Side-chain changes in a minibinder for a DUF6922 protein

The target is a DUF6922 domain-containing protein from unclassified Spirochaetota, possibly a single domain of it.

Target sequence: MLYNFSMDSWINNLSPELFWDVLQSEINPEKHERWLVERVLQRGRWEDWLLVRANYGKNRLRNLSPQLKLDPKAENFLKIYCGT

Starting binder sequence: ESAAEKLVKILKKYPGEEEKIFRKAIEAFMAGKENLNFWLEKLSKGEDPEKAFEEVKKKAGITEKDVEGVEELSAEEVMELGESLIKEIKKEQ

A model of the two together, with the target as the first chain:
Amino acid sequence: MLYNFSMDSWINNLSPELFWDVLQSEINPEKHERWLVERVLQRGRWEDWLLVRANYGKNRLRNLSPQLKLDPKAENFLKIYCGT
Amino acid sequence: ESAAEKLVKILKKYPGEEEKIFRKAIEAFMAGKENLNFWLEKLSKGEDPEKAFEEVKKKAGITEKDVEGVEELSAEEVMELGESLIKEIKKEQ
Repeated sequence: MLYNFSMDSWINNLSPELFWDVLQSEINPEKHERWLVERVLQRGRWEDWLLVRANYGKNRLRNLSPQLKLDPKAENFLKIYCGT
Repeated sequence: ESAAEKLVKILKKYPGEEEKIFRKAIEAFMAGKENLNFWLEKLSKGEDPEKAFEEVKKKAGITEKDVEGVEELSAEEVMELGESLIKEIKKEQ
């Protein structure tokens, strides 16, 4: 009986293409938040961003943003999003 | 004249077109703040926003995927991001 199996995670709704190098089922949004946000912003679809936005929220993403290592496009988007 | 001042002037010059202007400004800024500056400079000299933006797209390598993402934003989201963009470029002036 797997602890996380009995609780549906919004992670399972993210594009499977984002998880070519890890098991999607093993991603924990609390433990892996930097990695996950970086991955979605740099490689995700718009739908993936909407899930990240809905589940983390603006304040948490704003607090996280200085710790992220993003390409210029993703960084620029996050900057203006966080100022909304 | 700062980039923020140029953008505010352009928004006033084209009343009722603020969403269209902001979508282009957001696209250019995401590609790099220098691309937004390039576009705004052309507009400040009287160039048509659509024609000037086509030059920005060529220069910056803005892809159709980049444009598609911004097009999926609602008008309300675009206006919120646009106002945030003005604040962001003020910080850098």

All structures and binding effects described here are computed, and none has been measured.

Each mutant is made from and compared with the template, the best design so far, initially the starting binder. What does S84Q do? Binder Ser84, in helix 6, hydrogen-bonds to the backbone of target Ile80 and lies against Ile80, Gly83 and Thr84.

Prediction: The change is predicted to impair binding greatly. Gln84 keeps only a contact with Ile80, and binder Ile26 loses touch with that residue. The longer side chain probably does not fit so close to the target helix.

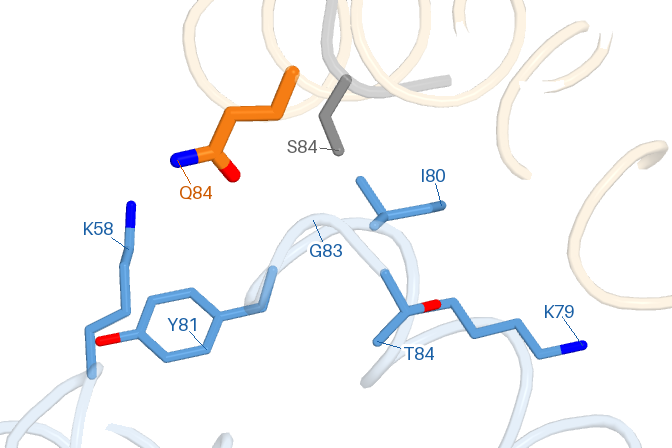
S84Q near target Ile80, Gly83 and Thr84, with the old side chain gray, the new one orange and target residues blue. Throughout, dashed lines are the polar contacts of just the one model drawn; the description keeps to bonds found in a majority of the models.

What if S84Y puts an aromatic ring in place of the same serine, beside target Ile80, Gly83 and Thr84?

Prediction: Predicted affinity decreases sharply. The mutant cannot be placed reliably on the target. Tyrosine retains a hydroxyl, but its ring is likely too bulky here.

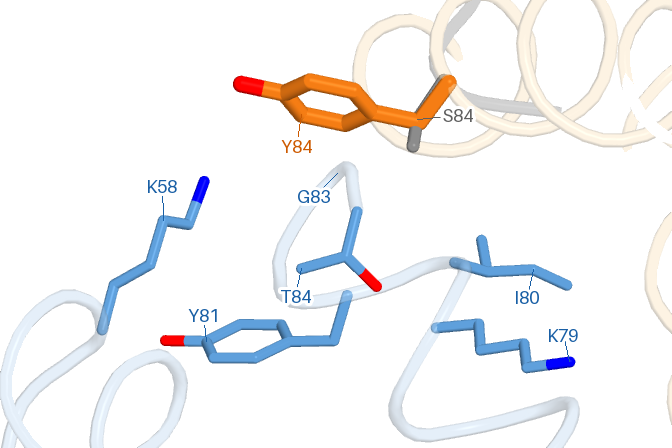
S84Y with target Ile80, Gly83 and Thr84.

How does E88Y fare? Binder Glu88, one turn further along helix 6, rests against target Lys79 and Ile80.

Prediction: This is a large predicted loss, with no dependable model of the complex. A rigid, uncharged ring may suit the neighborhood of Lys79 less well than a flexible acid.

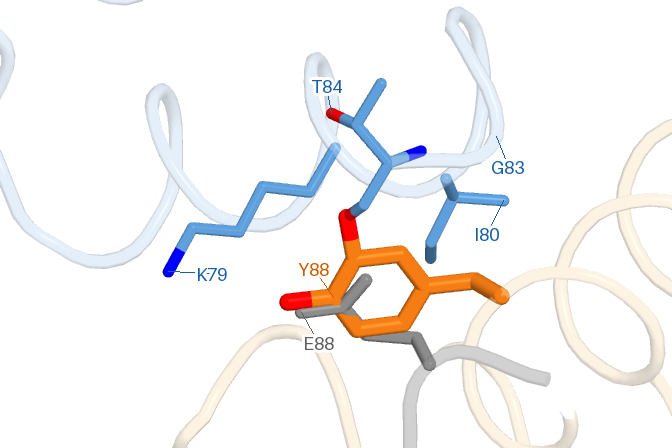
E88Y with target Lys79 and Ile80.

What happens with I26Q? Binder Ile26, in helix 2, makes a nonpolar contact with target Ile80.

Prediction: Predicted affinity is far lower, and the binder's position becomes uncertain. A polar amide is probably a poor partner for Ile80, and it could also disturb the binder's own packing.

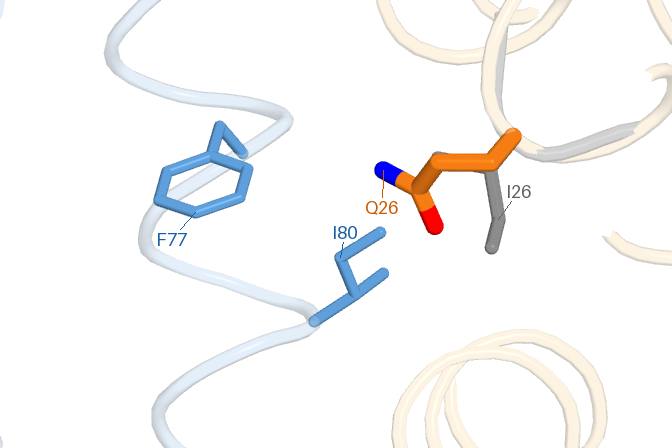
I26Q, overlaid on the template's pose, with target Phe77 and Ile80.

What about S84L, which gives the binder a nonpolar side chain where serine meets target Ile80, Gly83 and Thr84?

Prediction: Leucine is predicted to be very harmful, and no clear binding arrangement emerges. Polar, aromatic and aliphatic replacements have all fared badly, which suggests that their shared extra size is the problem.

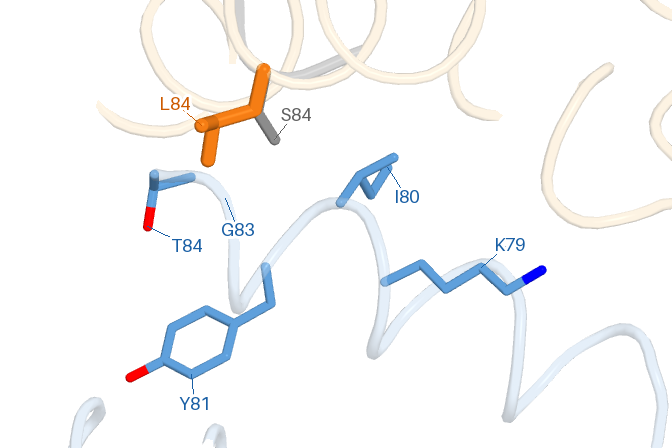
S84L, overlaid on the template's pose, with target Ile80, Gly83 and Thr84.

What does G61D do? Gly61 lies in a binder loop and makes no consistent contact with the target.

Prediction: The change is predicted to improve binding, and this mutant becomes the template. Asp61 forms a salt bridge and a backbone hydrogen bond with target Lys73. That lysine already pairs with binder Asp66 in the starting design, and the added acid probably holds it more securely.

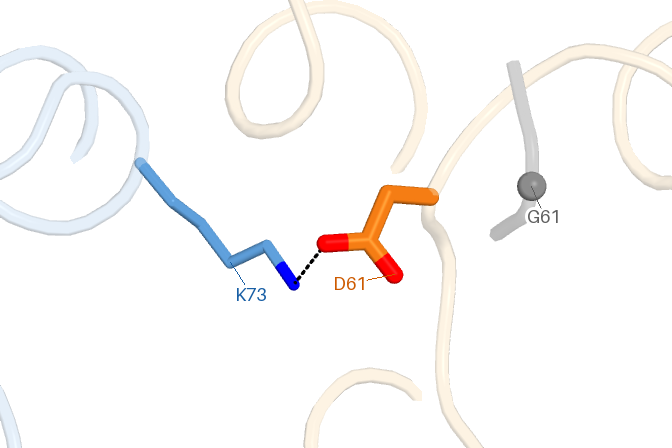
G61D with target Lys73.

What is the effect of F29Y? Binder Phe29, in helix 2, makes a backbone hydrogen bond with target Asn76 and leans on Asn76 and Ile80.

Prediction: Predicted affinity is about the same, so Phe29 stays. Tyr29 makes the same contacts, and its hydroxyl appears to add nothing. Elsewhere, binder Glu72 no longer sits near the like charge of target Glu47, without evident benefit.

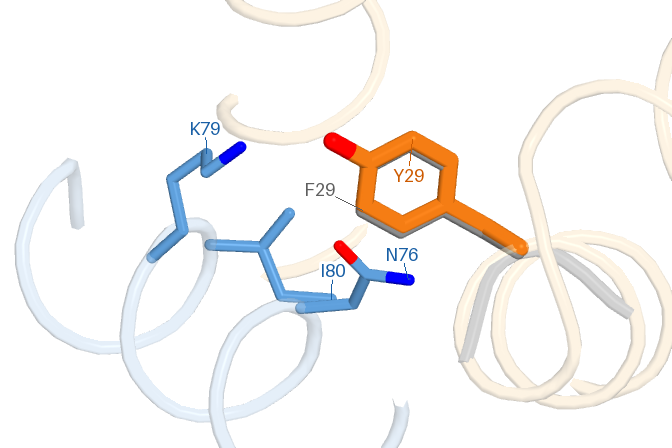
F29Y with target Asn76 and Ile80.

How does L73M compare? Leu73, in the binder loop before helix 6, touches target Trp46.

Prediction: Predicted affinity increases, and Met73 joins the template. It also touches Trp46, so the contacts alone do not explain the gain. A flexible, unbranched side chain may settle more closely against the indole ring.

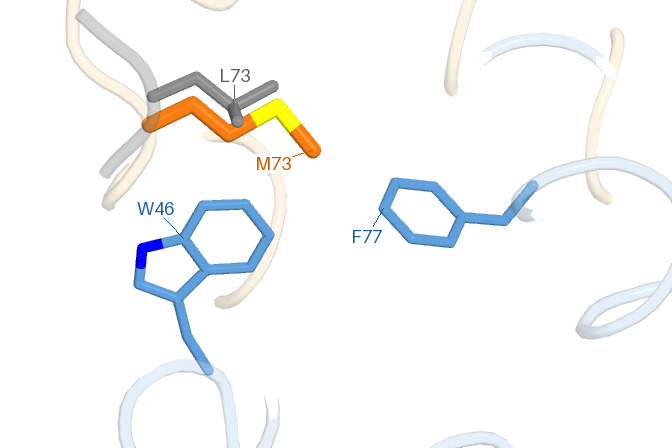
L73M with target Trp46 and Phe77.

What follows from E88L, which puts leucine where the binder's glutamate meets target Lys79 and Ile80?

Prediction: The result is a predicted loss, and Glu88 stays. Leu88 touches the same residues, and binder Glu77 gains contact with target Trp46. However, binder Ile26 and Met30 lose contact with target Ile80 and Lys73, respectively, and binder Lys65 loses a hydrogen bond to the backbone of target Arg43. Both replacements at 88 remove a negative charge near Lys79, which may matter even though no salt bridge is seen.

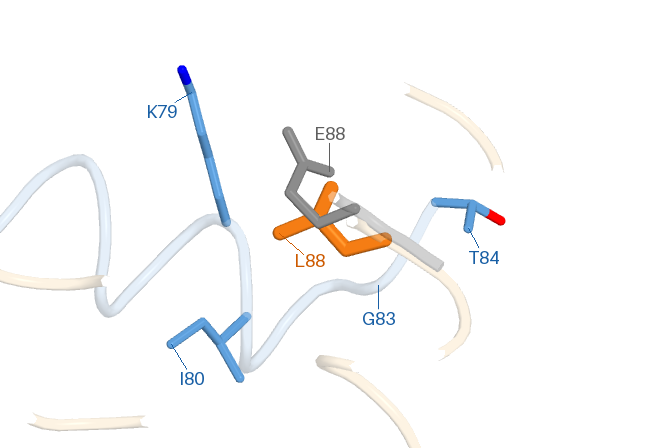
E88L with target Lys79 and Ile80.

What does L85Y do? Binder Leu85, in helix 6, is another of the side chains around target Ile80.

Prediction: Tyrosine is predicted to impair binding severely, and the complex cannot be modelled with confidence. Its larger ring and polar tip probably disrupt the nonpolar packing around Ile80.

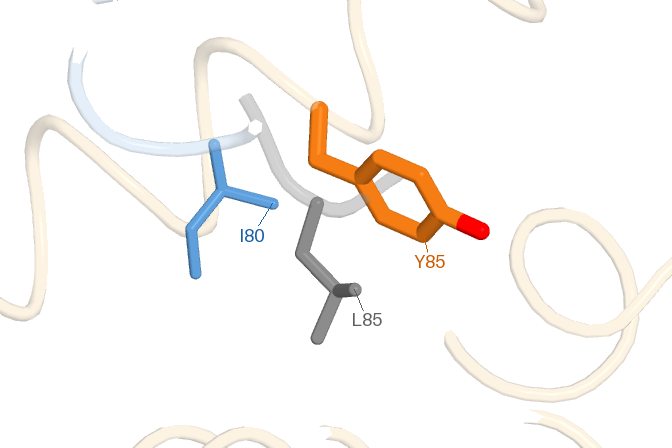
L85Y, overlaid on the template's pose, with target Ile80.

What happens with G69F? Binder Gly69, in helix 5, only grazes target Trp46.

Prediction: Predicted affinity is higher, and Phe69 is carried forward. Its ring lies against target Arg45, Trp46 and Phe77, apparently filling space that glycine leaves empty. Binder Lys65 and Glu77 also gain contacts with target Arg43 and Trp46, respectively, and binder Glu72 is no longer close to target Glu47.

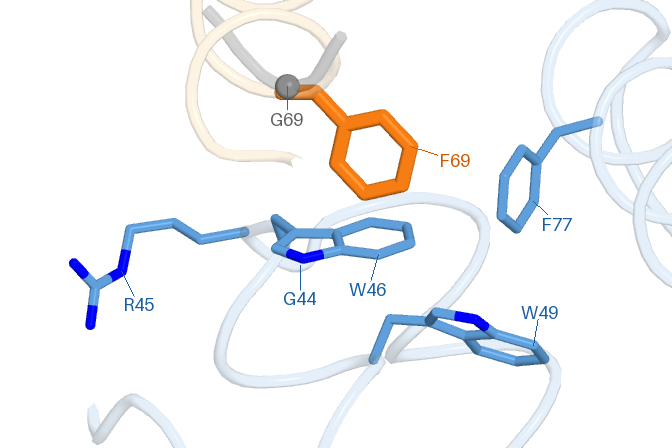
G69F with target Arg45, Trp46 and Phe77.

How does E72Q fare? In the current template, binder Glu72 of helix 5 rests against target Trp46 and hydrogen-bonds to its backbone.

Prediction: The change is predicted to be harmless but brings no gain, so Glu72 stays. Gln72 keeps the packing and loses the hydrogen bond, suggesting that neither this bond nor the charge is decisive.

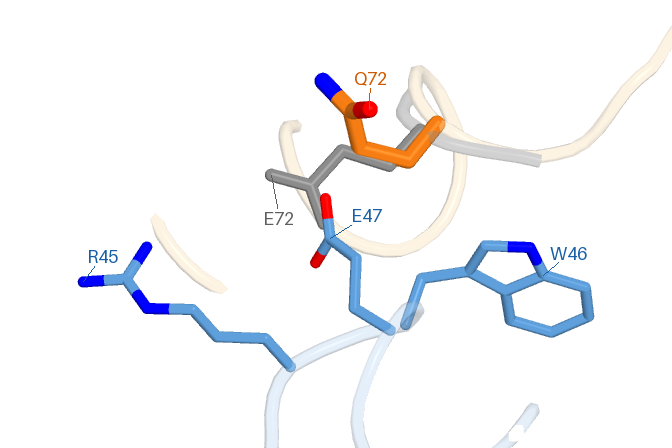
E72Q with target Trp46 and Glu47.

What does F29Y do in the present template, where binder Phe29 still touches target Asn76 and Ile80 and makes its backbone hydrogen bond with Asn76?

Prediction: Again predicted affinity hardly moves, and Phe29 is retained. Tyr29 preserves those interactions, although binder Ser84 loses its packing against Ile80. Either ring seems to serve.

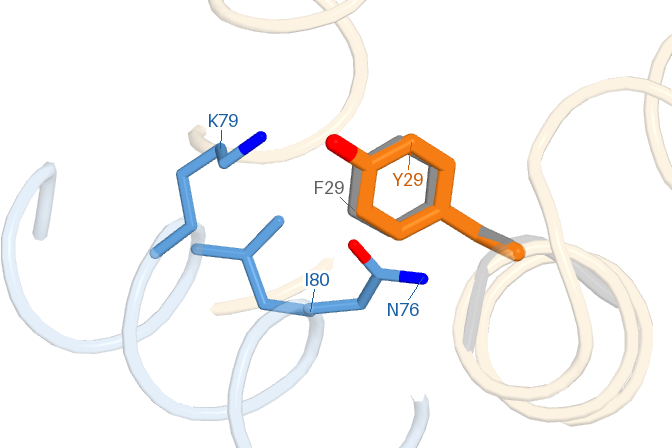
F29Y in the later template, with target Asn76 and Ile80.

What about E77D, which shortens an acid in binder helix 6? Glu77 touches target Trp46 and forms a salt bridge with target Arg53.

Prediction: The change is predicted to be helpful, and Asp77 enters the template. It keeps both interactions, so the contacts offer no clear reason. The shorter side chain may give up less freedom of movement when it pairs with Arg53.

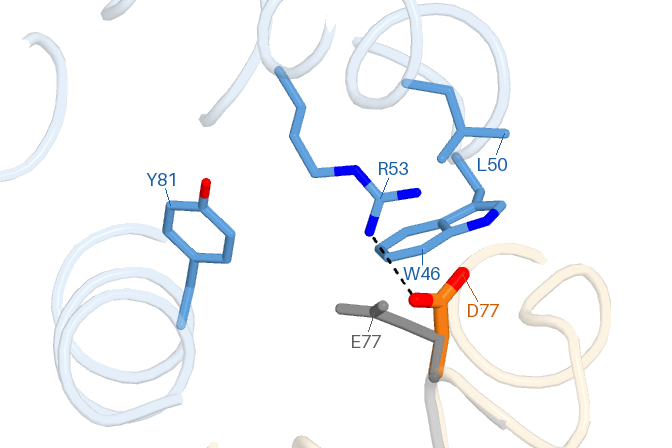
E77D with target Trp46 and Arg53.

What is the effect of K87L? Binder Lys87, in helix 6, has only a marginal contact with target Gly83.

Prediction: Predicted affinity is essentially unchanged, and Lys87 stays. Leu87 finds no lasting partner, although binder Leu81 gains contact with target Trp46. Position 87 probably lies too far out to contribute much.

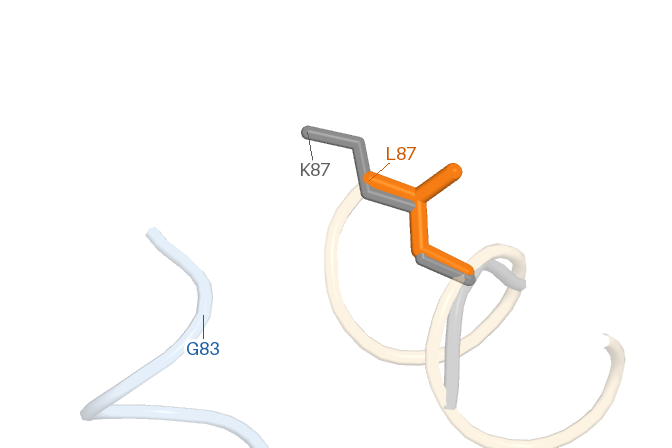
K87L with target Gly83.

What does S84A do? It removes the hydroxyl from binder Ser84, which hydrogen-bonds to the backbone of target Ile80 and nestles against Ile80, Gly83 and Thr84.

Prediction: Alanine is predicted to be harmless, though no better, so Ser84 remains. Ala84 touches the same residues without the hydrogen bond. Binder Leu81 trades target Thr84 for Trp46, and binder Ile26 and Glu88 lose contact with Ile80. Taken with the larger replacements, this suggests that small size matters more than the hydroxyl.

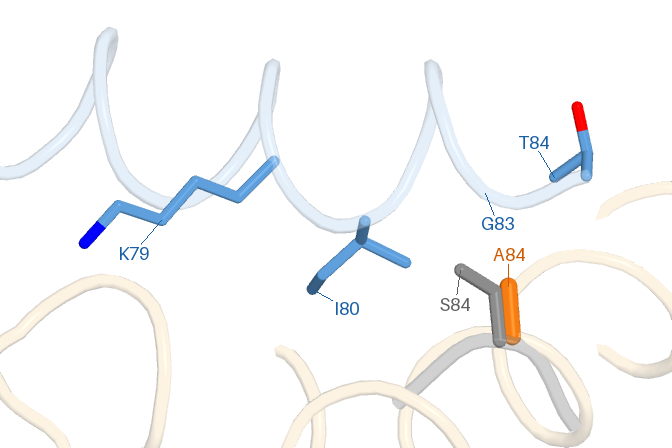
S84A with target Ile80, Gly83 and Thr84.

What happens when E80K reverses a charge in binder helix 6? Glu80 lies against target Thr84.

Prediction: There is no appreciable predicted gain or loss, and Glu80 is kept. Lys80 only brushes Thr84, so this contact and its charge seem to matter little.

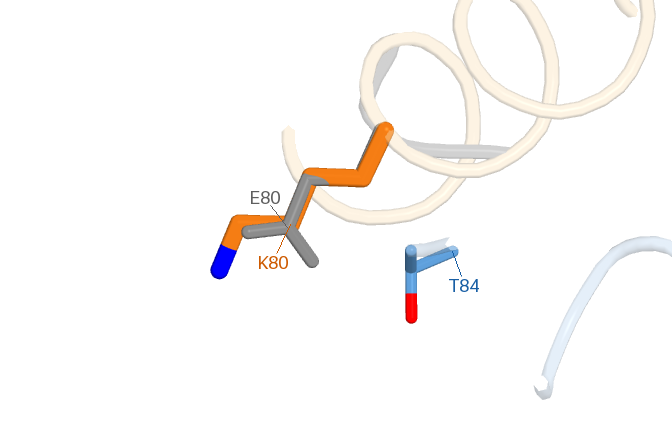
E80K with target Thr84.

The best design overall carries G61D, G69F, L73M and E77D. Its predicted affinity is far higher than that of the starting binder, and its interface is modelled with confidence.

Final binder sequence: ESAAEKLVKILKKYPGEEEKIFRKAIEAFMAGKENLNFWLEKLSKGEDPEKAFEEVKKKADITEKDVEFVEEMSAEDVMELGESLIKEIKKEQ

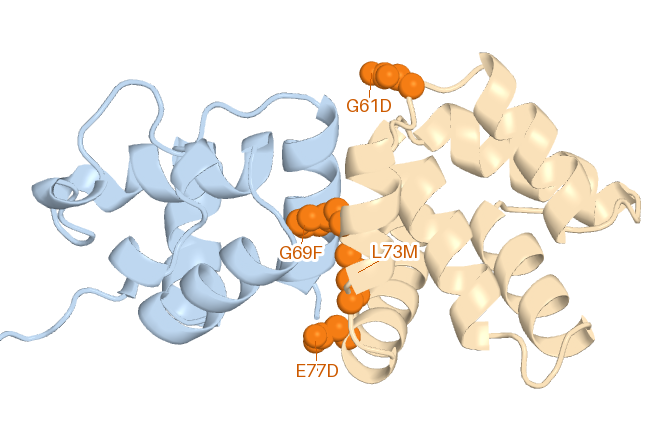
The final complex, with the target pale blue, the binder pale orange and side chains that differ from the start as orange spheres.

The predictions favor a binder that covers two nonpolar areas of this target and pairs acids with the basic residues nearby. At target Trp46 and Phe77, they favor an aromatic ring at binder position 69 and methionine at 73. Around target Ile80, they favor keeping binder Ile26 and Leu85, with phenylalanine or tyrosine at 29. Binder Met30 and Leu81 also pack against the target, and Lys65 hydrogen-bonds to the backbone of target Arg43 and Gly44, but these positions were not varied.

For charge, the predictions favor aspartate at binder position 61, alongside Asp66, to meet target Lys73, aspartate at 77 for target Arg53, and glutamate at 88 near target Lys79. Binder position 84 should stay as small as serine or alanine, while 72, 80 and 87 tolerate the replacements tried. The changes to avoid, by these predictions, cluster around target Ile80: a larger side chain at binder position 84, glutamine at 26, tyrosine at 85, and tyrosine or leucine at 88.